# A nanobody against an Ltp-like domain from Oceanobacillus

Our target was a putative host cell surface-exposed lipoprotein from Oceanobacillus with an Ltp-like helix-turn-helix region; the sequence may represent just one domain of it.

Target sequence: MSVSQENAIRQAESYLDFSAFSKSGLIEQLEYEGFSKEDATFAVENIEVDWRAQAVLHAESYLDFSGFSRSGLIDQLLYEGHSEADANYAAEQVGL

Starting nanobody, 112 residues: EVQLVESGGGLVQAGGSLRLSCVASGILIDYFKMAWYRQPPGNERDWVATIYFGKTKYADSVKGRFTVSRDNAKNTLYLQMNSLEPEDTATYYCWDSFRDIWGQGTLVTVSS

The two are predicted to dock like this:
């Protein structure tokens, strides 16, 4: 594992400590920070993340901030890059 | 690394409007809670507005007059300020929830 790959993993874990992400959203954030697509993808695919659980955490953080309708919440989770299945699951888990 | 740069401040007459911008680098703002704060001369920094995804919250003193928004394509946070009052005079700061980073601020002066 290269230093570049190790740094990408460390940074991915740092983002996840602060906020929930979809898989594609976390890759996008790493690229925006300056990691290559290859290193960002490597990092996200080499950390053990339950992406369905991330959708639930994302939904919880939204509801902690403000109210949402079920359809509004699902639309937001899809916008963030969560799968339709994970977005629907998250809505169910938070009581919508 | 992470940088926030505010702009758009200036002198404006009471009743006027101004739009502030905060250009971010190092983070994509749509993934983080972002806020505007202001520091009136000689006073502490006060919260103005917060945006988290498409939802917003405002301090009572600015509700109905100020609108926070963002343009994710430009990675820019905005504060539209309408019906400005002399009491709105302050240095306005952009804030991000990741790493607790502040911009350098942009001065808004509202003359009566």
């Amino acid at each position: 594992m290269s230093v570049s790959q190790e740094n990408a993993i460390r940074q991915a874990e740092s983002y996840l400590d602060f906020s929930a992400f979809s898989k594609s959203g976390l890759i996008e954030q790493l690229e925006y920070e300056g990691f290559s697509k290859e290193d960002a993808t490597f990092a996200v695919e080499n950390i053990e993340v339950d992406w369905r659980a991330q959708a639930v955490l994302h939904a919880e953080s939204y509801l902690d901030f403000s109210g949402f309708s079920r359809s509004g919440l699902i639309d937001q989770l899809l916008y963030e890059g969560h799968s339709e299945a994970d977005a629907n699951y998250a809505a169910e888990q938070v009581g919508l | 690394e992470v940088q926030l740069v505010e702009s758009g401040g200036g002198l404006v007459q009471a009743g006027g409007s101004l739009r502030l911008s905060c250009v971010a680098s190092g983070i994509l703002i749509d993934y983080f809670k972002m806020a505007w704060y202001r520091q009136p001369p000689g006073n502490e920094r006060d919260w103005v507005a917060t945006i988290y995804f498409g939802k917003t919250k405002y301090a009572d003193s600015v509700k109905g007059r100020f609108t926070v928004s963002r343009d994710n394509a430009k990675n820019t946070l905005y504060l539209q300020m309408n019906s400005l009052e002399p009491e709105d005079t302050a240095t306005y700061y952009c804030w991000d929830s990741f790493r607790d980073i502040w911009g350098q601020g942009t001065l808004v002066t509202v003359s009566s």

Residues are numbered sequentially along each chain, without an antibody numbering scheme. The site was mostly helical, mixing aromatics such as the target's Y15, F21, Y62 and F65 with acids such as E28 and E80. Every structure and binding effect you will meet was predicted by evaluating computer-generated interfaces, and none was measured.

Each candidate carried one or more replacements in the binder and was compared with the working design, the best up to that point.

## The CDR2 tip and the CDR1 contact with Y32

We began with F53→S, in CDR2, where the phenylalanine lay against the target's H58, Y62, Q76 and E80. This replacement was expected to improve binding greatly, and it gave us a new working design. Serine kept only Y62 and Q76, while the binder's D30 gained contact with the target's Y79 and its R99 lost a hydrogen bond to Q11. The ring had probably been too bulky for this partly polar spot.

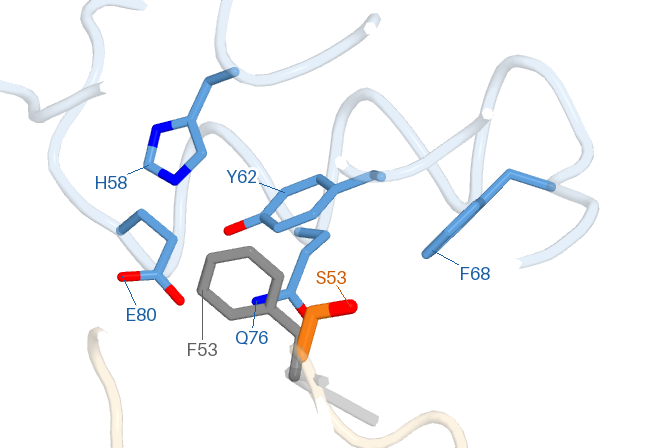
F53→S near the target's H58, Y62, Q76 and E80, with the old side chain gray, the new one orange and target residues blue. Only one of the repeated predictions is pictured each time, with dashes for its possible hydrogen bonds; the text goes by what most predictions agree on, which may be fewer bonds.

Next came L28→T + S97→N. In CDR1, L28 rested on the target's E28 and Y32, its backbone hydrogen-bonded to Q29; in CDR3, S97 touched the target's F18. The modelled interface after this pair was plausibly far less stable. No reliable binding arrangement emerged, so we could neither read new contacts nor blame either replacement alone.

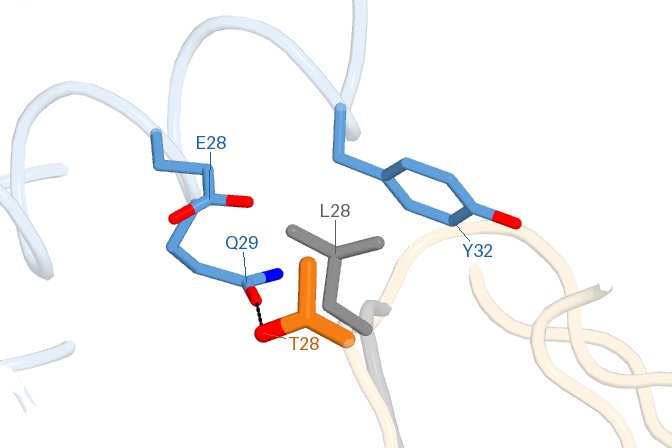
L28→T with the target's E28, Q29 and Y32.

L28→R + R99→Y changed that same leucine along with a CDR3 arginine that only grazed the target's Q11. Predicted affinity decreased relative to the working design. R28 formed salt bridges with the target's E28 and E80, and Y99 hydrogen-bonded to Y15 and E33, but the binder's Y31 lost its hold on the target's E28. The arginine may have displaced a useful neighbour, although the pair left the cause open.

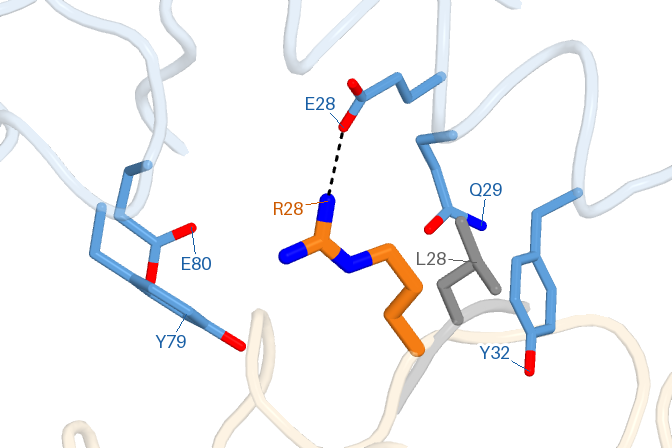
L28→R with the target's E28, Q29, Y32, Y79 and E80.

## The edges of CDR2 and CDR3

T56→S trimmed a CDR2 residue that just brushed the target's F65. The model expected binding to hold, and we kept threonine. Serine made the same marginal contact, suggesting that the missing methyl group had contributed little.

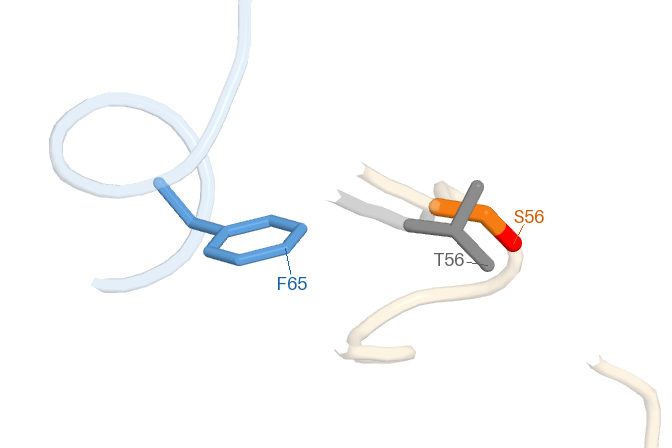
T56→S beside the target's F65.

R99→L swapped the arginine at the fringe of the target's Q11 for a hydrophobic side chain. It was expected to weaken binding severely, and the model could not place this candidate with confidence. So faint an original contact did not explain the loss.

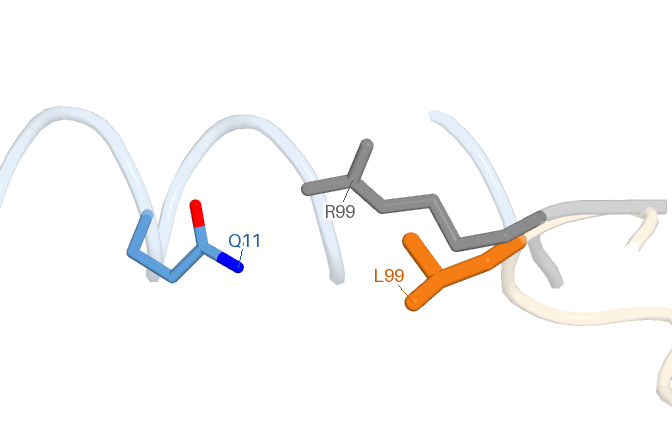
R99→L near the target's Q11, with the variant laid onto the earlier design's pose.

With G54→R, a long, positive side chain went into CDR2 where glycine had made no consistent contact. The predicted interface was plausibly more stable, and this became the working design. Arginine formed a salt bridge with the target's D75, hydrogen-bonded to Q76 and lay against Y79. Next door, the binder's S53 gained hydrogen bonds to Q76 and E80. Arginine seemed to suit a patch offering an acid, an amide and a ring together.

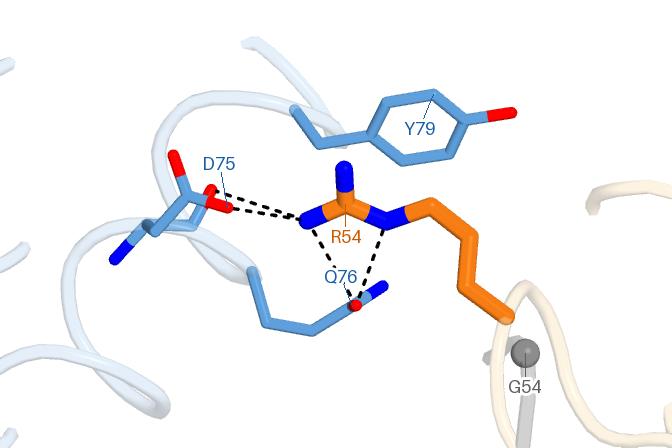
G54→R with the target's D75, Q76 and Y79.

## The aromatic patch around Y15

F32→Y added a hydroxyl to a CDR1 ring nestled among the target's Y15, F18 and F21. Computed affinity decreased. Tyrosine kept F21, reached S19 and hydrogen-bonded to Q29, but left Y15 and F18, and the binder's G26 lost its backbone bond to Q29. Accommodating the hydroxyl apparently drew the ring out of a better hydrophobic seat.

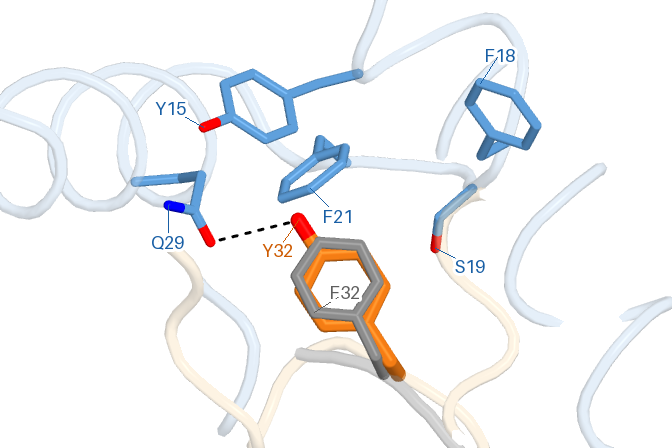
F32→Y among the target's Y15, F18, S19, F21 and Q29.

F98→M replaced the CDR3 ring that sat on the target's Y15 and F18. The model expected binding to fall sharply. Methionine still touched both, but the binder's F32 lost F18, and its S53 lost the bonds to Q76 and E80. A flexible chain probably could not brace this patch as a flat ring did.

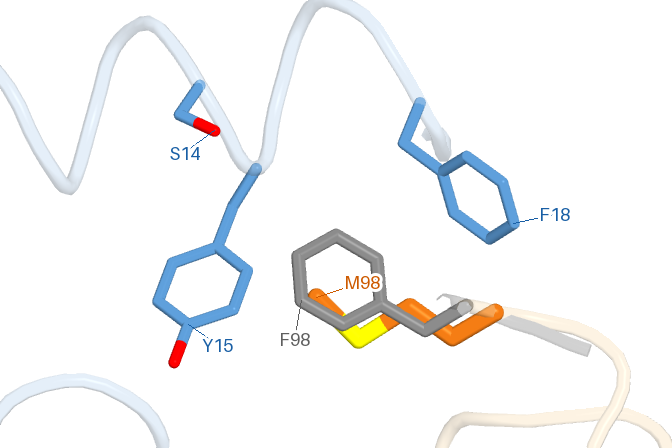
F98→M with the target's S14, Y15 and F18.

## Charged side chains in CDR1 and CDR2

L28→E put an acid where leucine met the target's E28 and Y32. This was expected to weaken binding greatly. The backbone bond to Q29 and the Y32 contact survived, but the new glutamate sat close to the target's own E28. The binder's Y31 came away from that residue, and its F32 left Y15 and F18. Repulsion between the acids likely disturbed the loop.

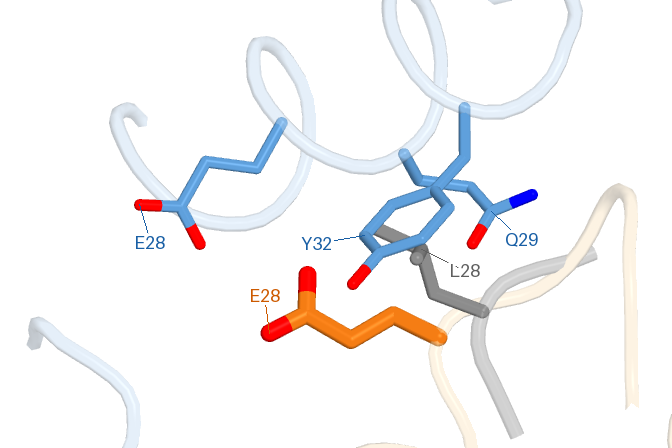
L28→E facing the target's E28, Q29 and Y32.

D30→R reversed the charge of a CDR1 residue that touched and hydrogen-bonded to the target's Y79. The modelled interface was plausibly more stable, so we carried R30 forward. It leaned on Y79 without the hydrogen bond or any new salt bridge. Direct contacts thus did not explain the gain; exchanging a negative charge for a positive one near the target's E28 and E80 may have.

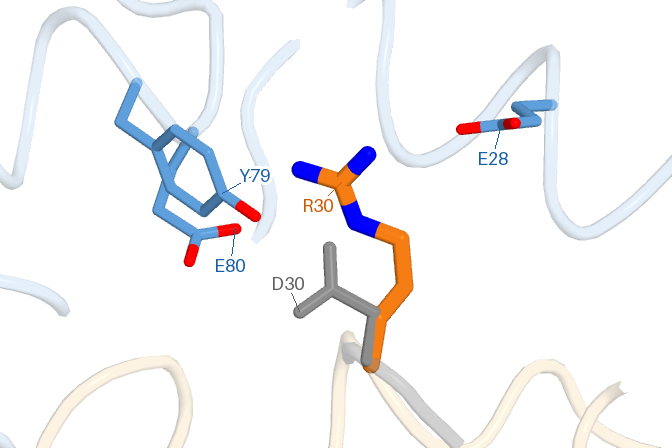
D30→R with the target's E28, Y79 and E80.

K57→I changed a CDR2 lysine that lay on the target's F65 and hydrogen-bonded to its backbone. Predicted affinity was maintained, and lysine stayed. Isoleucine kept only the packing, so the hydrogen bond seemed dispensable or offset by hydrophobic contact.

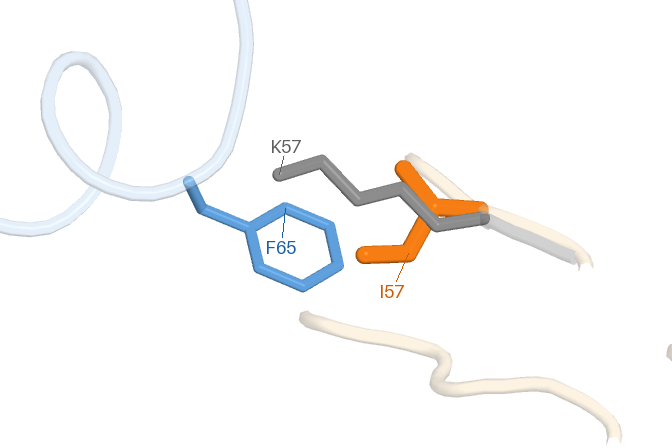
K57→I beside the target's F65.

## Rings and their neighbours in CDR1 and CDR2

F32→Y returned, now alongside R30, with the phenylalanine resting on the target's Y15 and F21. The model expected binding to fall. Again tyrosine traded Y15 for S19 and a hydrogen bond to Q29. The binder's R30 left Y79 for a salt bridge with E80, and its Y31 and R99 gained hydrogen bonds, yet these polar additions apparently could not repay the lost packing.

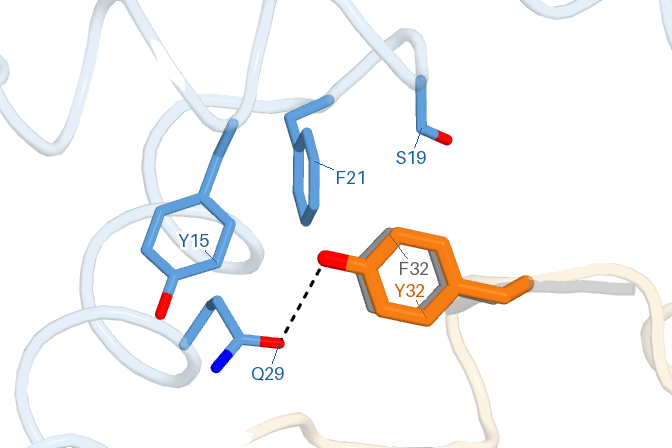
F32→Y with the target's Y15, S19, F21 and Q29.

S53→Y enlarged the serine that touched the target's Y62 and hydrogen-bonded to Q76 and E80. It was expected to weaken binding drastically. Tyrosine pressed against Y62 and Q76 without those bonds, while the binder's R54 lost its Q76 bond and its Y79 contact. As with the original phenylalanine, a ring seemed to crowd this spot.

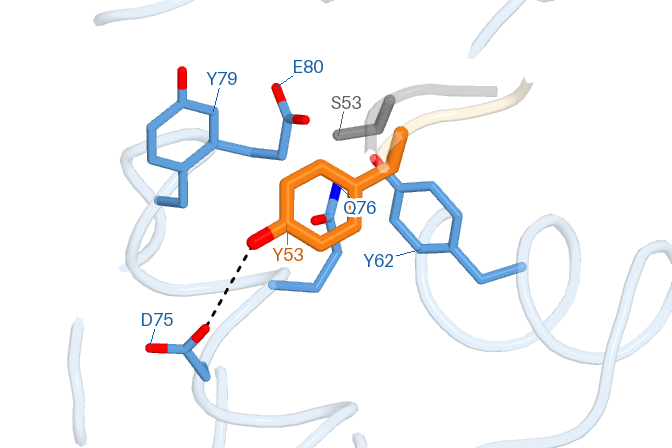
S53→Y among the target's Y62, D75, Q76, Y79 and E80.

K55→A shortened a CDR2 lysine stretched across the target's F65, S66 and F68. The computed interface was plausibly as stable as before, and we retained lysine. Alanine reached only F65, suggesting that the outer contacts added little.

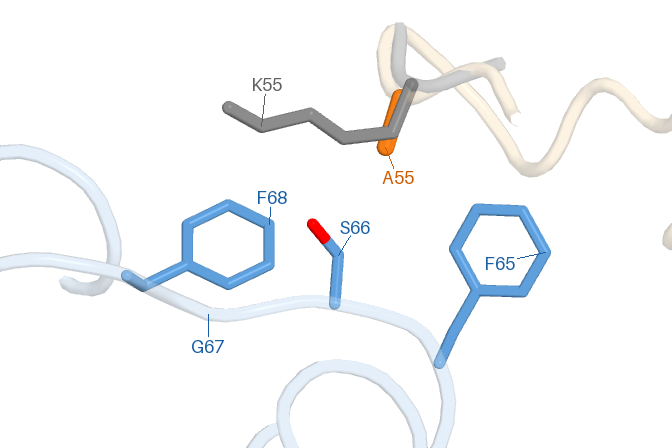
K55→A with the target's F65, S66, G67 and F68.

Y52→H altered a CDR2 tyrosine that hydrogen-bonded to the target's S61 and fitted against S61, Y62 and F65. Predicted affinity decreased. Histidine preserved the hydrogen bond and the aromatic contacts but no longer packed against S61. The smaller, more polar ring probably filled the space less well.

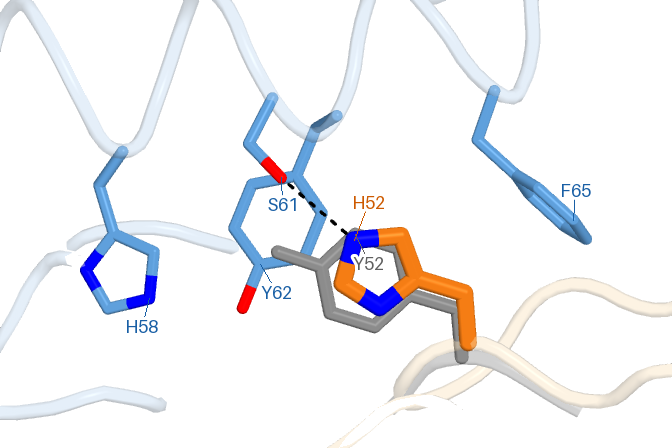
Y52→H with the target's H58, S61, Y62 and F65.

## The CDR2 tip at D75 and Q76

R54→K kept the positive charge where arginine engaged the target's D75, Q76 and Y79. The model expected binding to fall. Lysine merely skimmed Q76, and the binder's S53 lost its bond to E80. Charge alone seemed insufficient; arginine's reach and flat, hydrogen-bonding tip probably mattered.

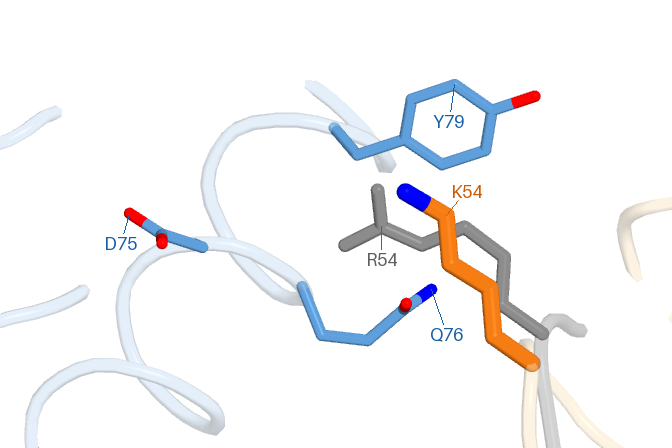
R54→K with the target's D75, Q76 and Y79.

S53→G removed the side chain that met the target's Y62, Q76 and E80. It was expected to leave binding as it was, and serine remained. Glycine hardly touched those residues. The binder's R54 lost its D75 salt bridge and bonded to Q76 through its backbone instead, while its K55 bonded to the backbone of G67. That rearrangement may have compensated, and it suggested that smallness mattered more at 53 than the hydroxyl.

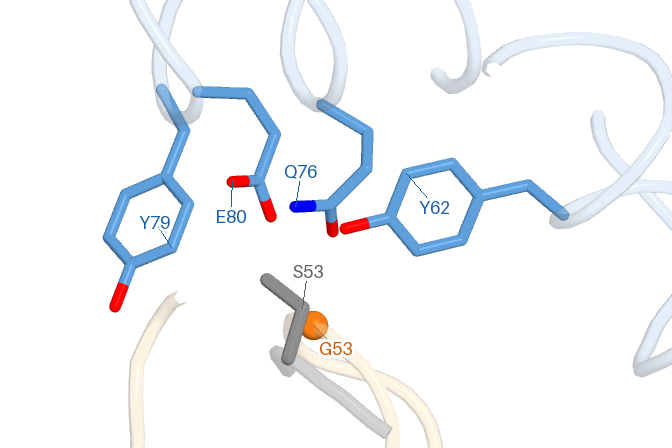
S53→G with the target's Y62, Q76, Y79 and E80.

## CDR1 and CDR3 around Y15 and Q29

In G26→N + F98→Y, the CDR1 glycine had only light contact with the target's Y15, Q29 and Y32, while the phenylalanine sat on Y15 and F18. The predicted interface was plausibly more stable, and both replacements entered the working design. N26 made a backbone hydrogen bond to Q29. Y98 kept the ring contacts and added hydrogen bonds to Q11 and S14, while the binder's Y31 gained a backbone bond to S19 and its R99 met F18. Adding polar contacts without sacrificing packing probably helped, but we could not divide the credit.

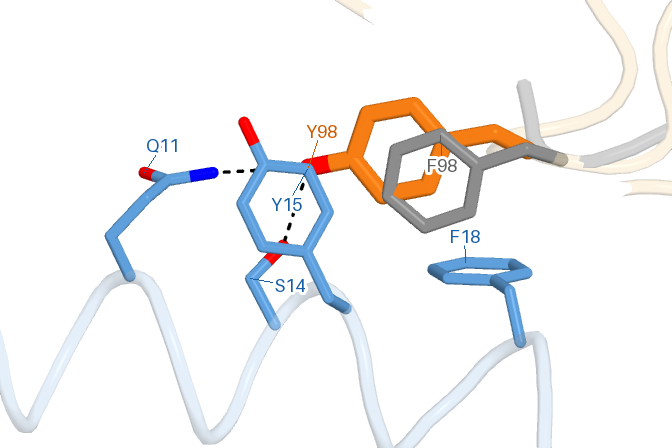
F98→Y with the target's Q11, S14, Y15 and F18.

L28→M changed the leucine then lying against the target's E28, Q29 and Y32. Computed affinity was maintained, and leucine stayed. Methionine reproduced those contacts and the backbone bond to Q29, consistent with a position suited to a fairly long, nonpolar side chain.

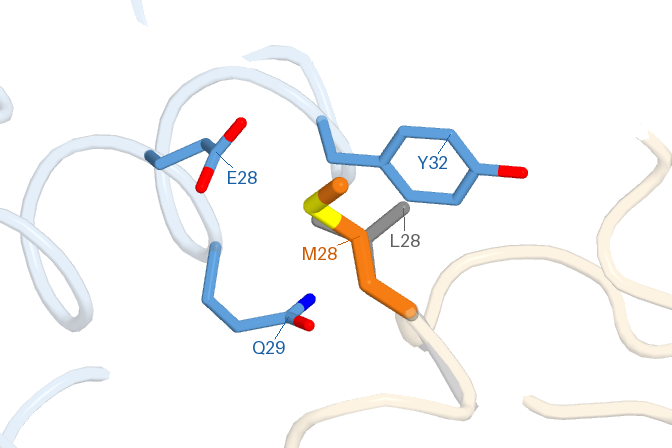
L28→M with the target's E28, Q29 and Y32.

## What this surface wanted

The best design carried G26→N + D30→R + F53→S + G54→R + F98→Y. Its predicted binding was far better than that of the start, and its interface was modelled with confidence.

Final sequence: EVQLVESGGGLVQAGGSLRLSCVASNILIRYFKMAWYRQPPGNERDWVATIYSRKTKYADSVKGRFTVSRDNAKNTLYLQMNSLEPEDTATYYCWDSYRDIWGQGTLVTVSS

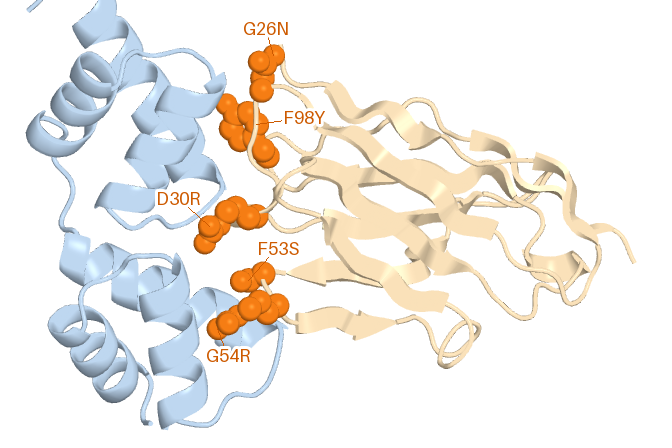
The whole final complex, with the target pale blue, the binder pale orange and side chains that differ from the start as orange spheres.

So what did the predictions favor? Against the target's aromatics, they favored rings: binder F32 on Y15 and F21, Y52 on Y62 and F65, and an aromatic at 98 on Y15 and F18, with tyrosine there succeeding in company with N26. The binder's Y31, never varied, lay on F21 and bonded to E28.

Toward the acidic part of the site, they favored arginine at binder positions 30 and 54, the latter reaching the target's D75, Q76 and Y79, with a small residue at 53. Position 28 suited leucine or methionine, while 55, 56 and 57 tolerated the replacements tried.

They disfavored acids at binder positions 28 and 30, rings at 53, tyrosine at 32, histidine at 52, lysine at 54, methionine at 98 and, for unclear reasons, leucine at 99. A new salt bridge or hydrogen bond was no guarantee of better predicted binding when it cost the packing already in place.